Biochemist: The target is the curlin associated repeat-containing protein of Halonatronomonas betaini, or possibly one domain of it: MNLGDIYQAGPDMNADIEQDGIINTALIYQIWARENNSIIKQEGESNFANINLMSSVEGKARINQEGIANEAEIFGDIAHRGIYSINQIGEANTVNINQHDFVEGNEAQIDQFGDNNEAQIVQFAVDWNITGNNEGSIVQRGNDNSALINQTAAEDIATINQEGNSNSATVIQGN

The starting minibinder is: KIVTINLSDDFKKVKLIDANGNEVEVEIDVDDDIDSVTATDNKVTVIAGDTVIVFKVDSDDFELKLVS

Structural biologist: However plausible they look, the structures and binding effects here are all computed, not measured.

Biochemist: The first round is K1→F. The binder's K1 makes backbone hydrogen bonds to the target's D156, I157 and Q173. Predict the consequence for target engagement.

Structural biologist: Probably much weaker engagement. F1 keeps those bonds, though the binder's D41 loses its hydrogen bond to Q173. Perhaps the lysine's positive charge helps near the acidic D156, but the contacts don't establish that.

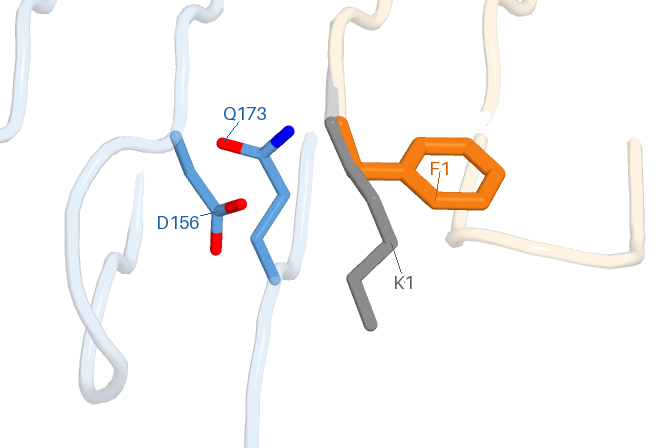
K1→F beside target D156 and Q173, with the old side chain gray, the new one orange and target residues blue. Dashes in these pictures mark polar contacts in a single prediction; a bond that most other predictions lack is treated as absent in the text.

Biochemist: The binder's A39, in its fourth strand, pairs backbones with target T170 and I172. What does A39→F do to affinity?

Structural biologist: It leaves predicted affinity about the same, so we keep the parent sequence. F39 holds the pairing and rests against V171, while the binder's T40 reaches I172. D41 again lets go of Q173, so that loss alone hardly explains the previous round.

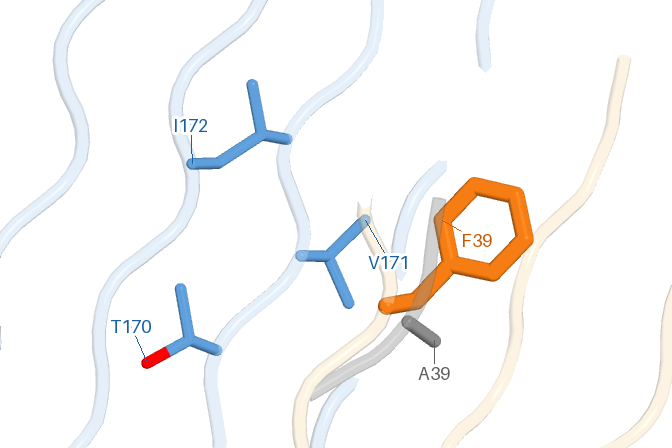
A39→F with target T170, V171 and I172.

Biochemist: The binder's V3, in its first strand, pairs with target I157 and T159 and sits against V171 and Q173. What happens if we go with V3→L?

Structural biologist: Predicted binding gets weaker. L3 has the same partners, and the D41 bond to Q173 goes. Valine branches at its beta carbon, which favors strands, and its compact shape may fit here better.

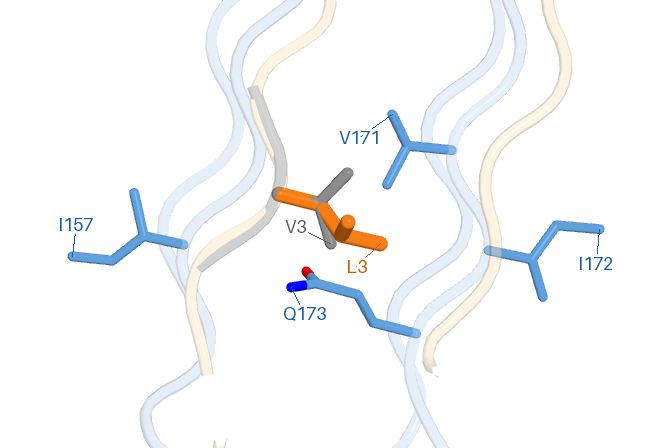
V3→L with target I157, V171, I172 and Q173.

Biochemist: The binder's N6 lies against target N161 and hydrogen-bonds to it. Statement: N6→T would impair recognition. True?

Structural biologist: True, and severely, according to the prediction. The binder no longer has a reliable placement. Threonine can form hydrogen bonds, but its hydroxyl may not reach where the asparagine amide does.

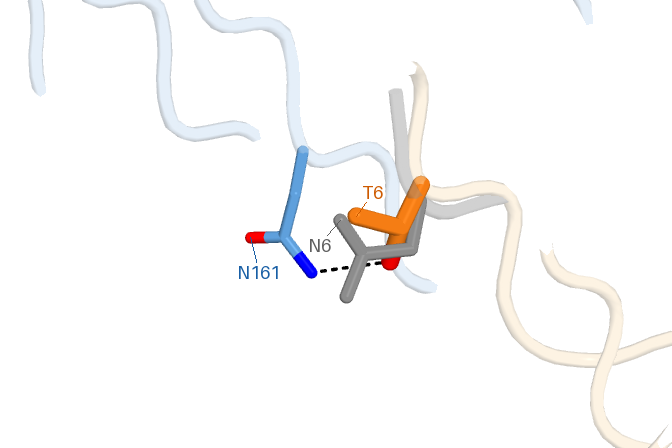
N6→T with target N161.

Biochemist: The binder's D35 pairs its backbone with target S168. Is D35→H bad news for binding?

Structural biologist: Yes, the predicted binding is weaker. H35 pairs with S168 just as before, so the contacts leave this drop unexplained.

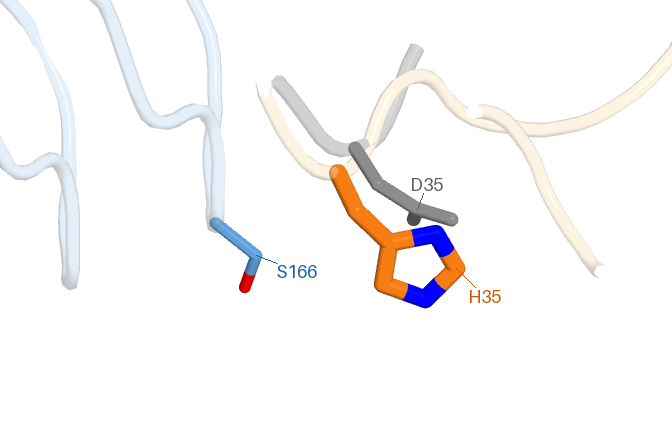
D35→H with target S166.

Biochemist: Back to N6 and its hydrogen bond to target N161. If the N6→R variant were built, would it beat the parent sequence?

Structural biologist: Probably not; it is expected to fall far short, with no dependable docking arrangement. Arginine has hydrogen-bond donors to spare, but its long, positive side chain seems a poor match for a partner so close by.

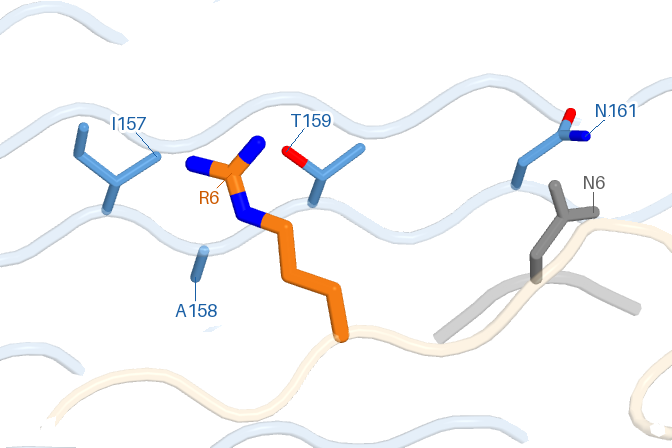
N6→R laid onto the earlier design's pose, with target I157, A158, T159 and N161.

Biochemist: The binder's I2 rests on target I157. Predict what I2→L means for engagement.

Structural biologist: Probably weaker engagement. L2 still touches I157, while neighboring K1 leans against D156 and loses its backbone bond to Q173. As at position 3, giving up beta branching may unsettle the strand.

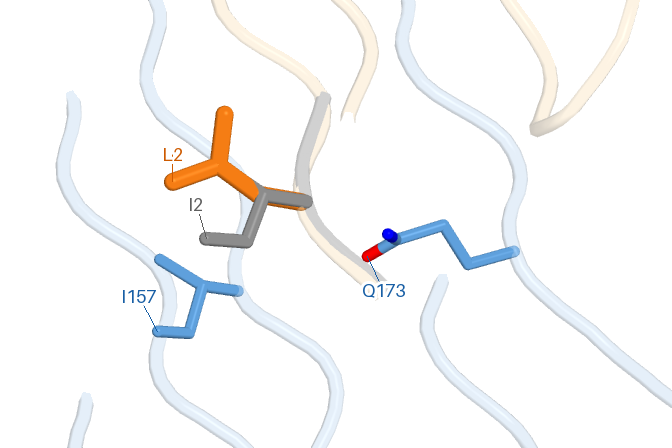
I2→L with target I157 and Q173.

Biochemist: The binder's S36 sits against target S168. What does S36→R do to affinity?

Structural biologist: It sharply reduces predicted affinity, and the binder's position becomes uncertain. A bulky, charged side chain may disturb the strand pairing on either side, though without a trustworthy structure that is a guess.

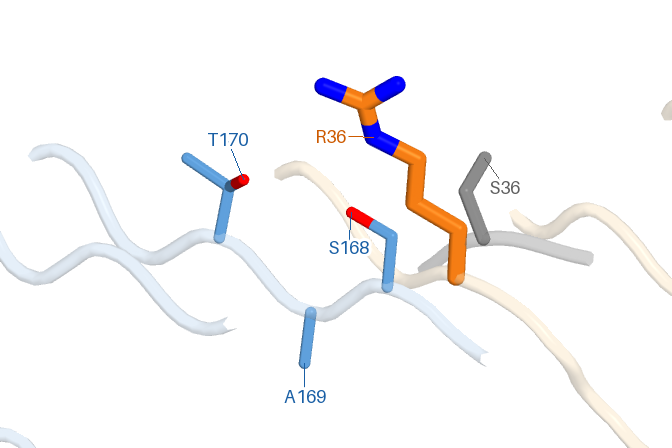
S36→R laid onto the earlier design's pose, with target S168, A169 and T170.

Biochemist: The parent sequence still has N6 bonded to target N161. What happens with N6→V?

Structural biologist: Modelled binding gets far weaker, again without a convincing complex. Valine suits strands, but its side chain cannot hydrogen-bond to N161, which appears to matter more here.

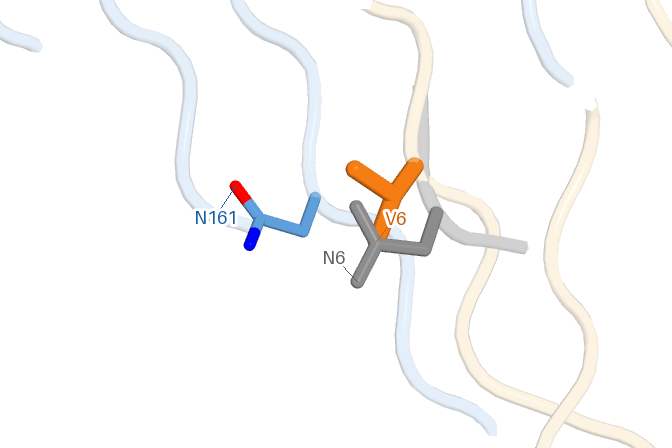
N6→V with target N161.

Biochemist: Take the same residue, with the same bond to N161. Statement: N6→D would impair recognition. True?

Structural biologist: Not true; predicted recognition improves, and this becomes the parent sequence. D6 keeps the hydrogen bond, though it no longer packs against N161. Aspartate has nearly asparagine's shape, unlike threonine, arginine or valine, and its carboxylate may be a better acceptor for the target's amide.

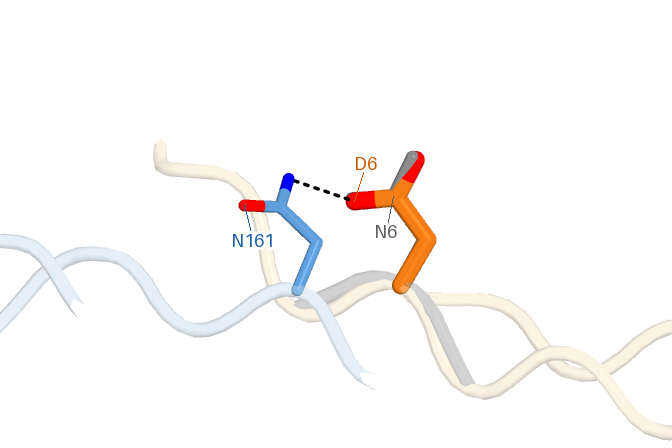
N6→D with target N161.

Biochemist: In this parent sequence, V3 still pairs with target I157 and T159 and touches V171 and Q173. Is V3→R bad news?

Structural biologist: Yes, very bad news for predicted binding, and the binder shifts. R3 meets E155 and keeps backbone bonding to I157, adding a bond to Q173, but leaves T159 and V171. The binder's I5 now pairs with I157, and K1 loses its backbone bonds. The strand seems to slip out of register, perhaps because a long, charged side chain cannot take valine's place against V171.

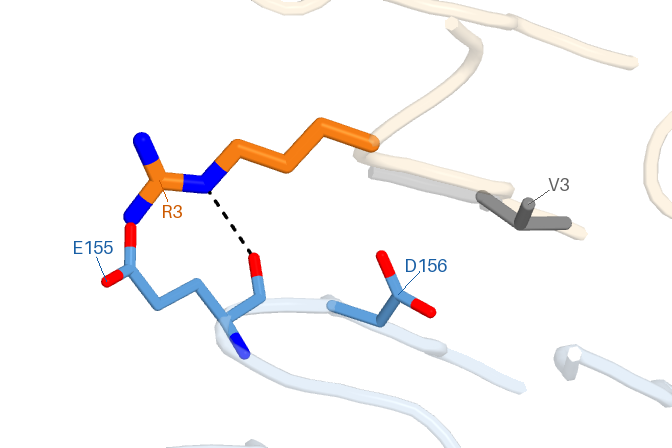
V3→R with target E155 and D156, the old binder laid onto the new pose.

Biochemist: The binder's K12, in its second strand, has no consistent contact with the target. Would a K12→V variant beat the parent sequence?

Structural biologist: Most likely, yes, so it is carried forward along with D6. V12 has no consistent contact either, but the binder's L7 now touches target N167. The binder's D9 also leaves the like-charged E163 and hydrogen-bonds to the backbone of N165. The effect looks indirect: valine may steady its strand and reposition the loop before it.

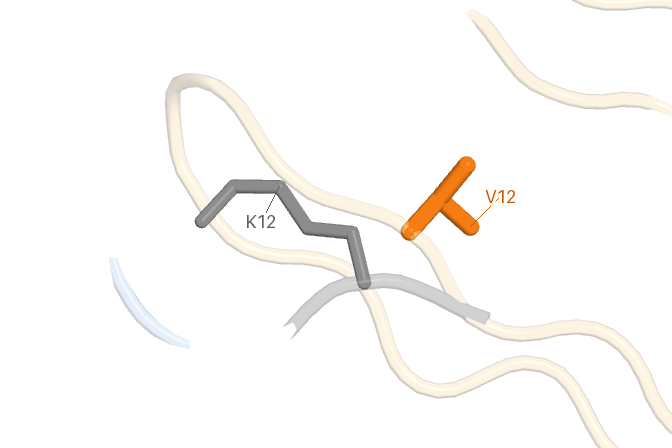
K12→V, with no target residue close enough to be drawn.

Biochemist: A39 still pairs with target T170 and I172. Predict the consequence of A39→V.

Structural biologist: Probably no real change in engagement, so the parent sequence stays. The pairing holds, the binder's I5 gains contact with target I160, and D41 loses Q173. This position seems to tolerate nonpolar side chains of quite different sizes.

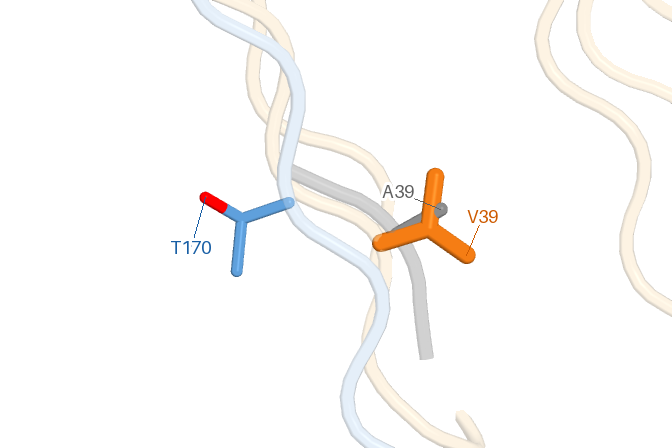
A39→V with target T170.

Biochemist: The binder's loop residue D9 now lies against target G164 and bonds to the N165 backbone. What does D9→V do to affinity?

Structural biologist: It reduces predicted affinity. V9 only grazes E163 and G164, and the bond to N165 is gone. Presumably the loop needs a polar group to meet that backbone, and valine offers none.

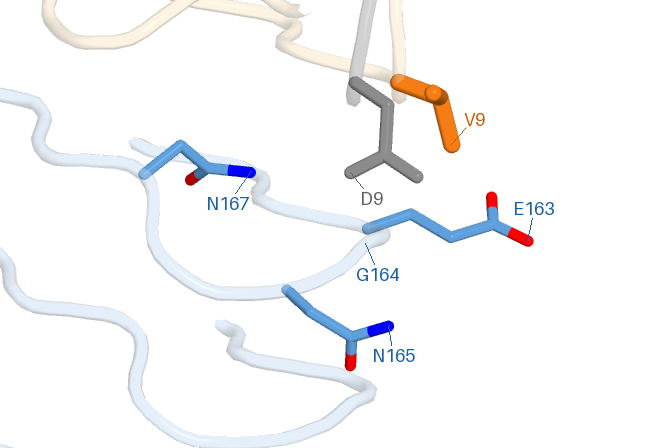
D9→V with target E163, G164, N165 and N167.

Biochemist: What happens if we go with A39→Q, at the alanine paired with target T170 and I172?

Structural biologist: Predicted binding gets weaker. The pairing survives, but the binder's I5 loses target A169 and D41 loses Q173. Since the larger phenylalanine is tolerated, polarity near the target's V171 is a likelier cause than size.

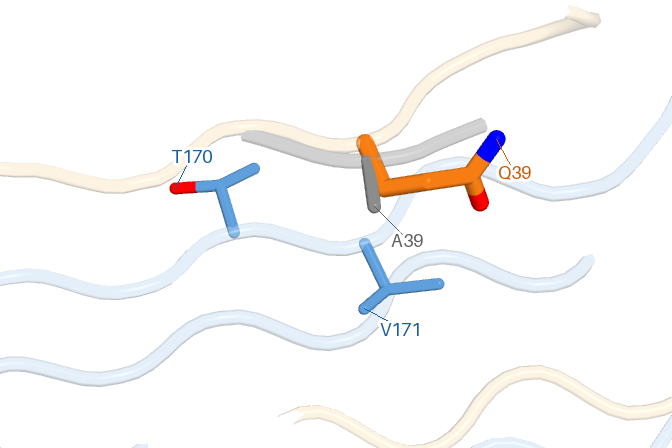
A39→Q with target T170 and V171.

Biochemist: Which design comes out best overall?

Structural biologist: The one carrying N6→D + K12→V. It is predicted to bind far better than the starting design, with a confidently modelled interface. Its sequence is: KIVTIDLSDDFVKVKLIDANGNEVEVEIDVDDDIDSVTATDNKVTVIAGDTVIVFKVDSDDFELKLVS

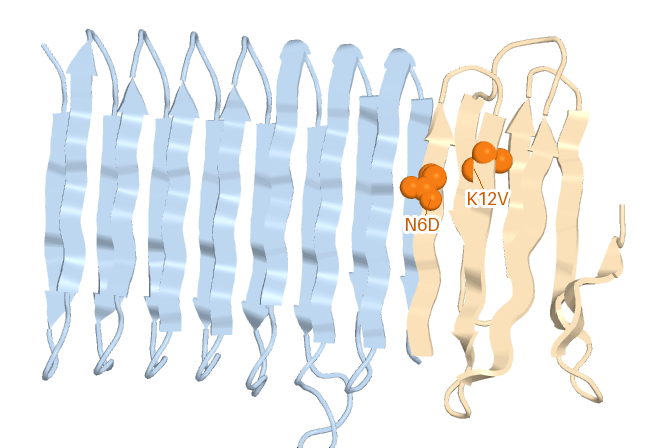
The whole final complex, with the target pale blue, the binder pale orange and the side chains that differ from the start as orange spheres.

Biochemist: So what does this target want from a binder?

Structural biologist: The predictions favor backbone pairing along two target strands. Binder residues 1, 3, 5 and 7 follow the stretch from I157 to E163, while 35, 37 and 39 follow S168 to I172.

In the binder's first strand, they favor lysine at 1 and the beta-branched I2 and V3, with V3 and I5 lying against target V171. Position 6 does best with a short hydrogen-bonding partner for N161, aspartate ahead of asparagine. Aspartate also suits position 9, where it meets the N165 backbone, and valine beats lysine at 12 despite sitting off the interface. In the fourth strand, D35 and the small S36 are worth keeping, and 39 accepts alanine, valine or phenylalanine.

The predictions argue most strongly against phenylalanine at 1, arginine at 3, 6 or 36, and threonine or valine at 6. Leucine at 2 or 3, valine at 9, histidine at 35 and glutamine at 39 carry smaller but clear predicted costs.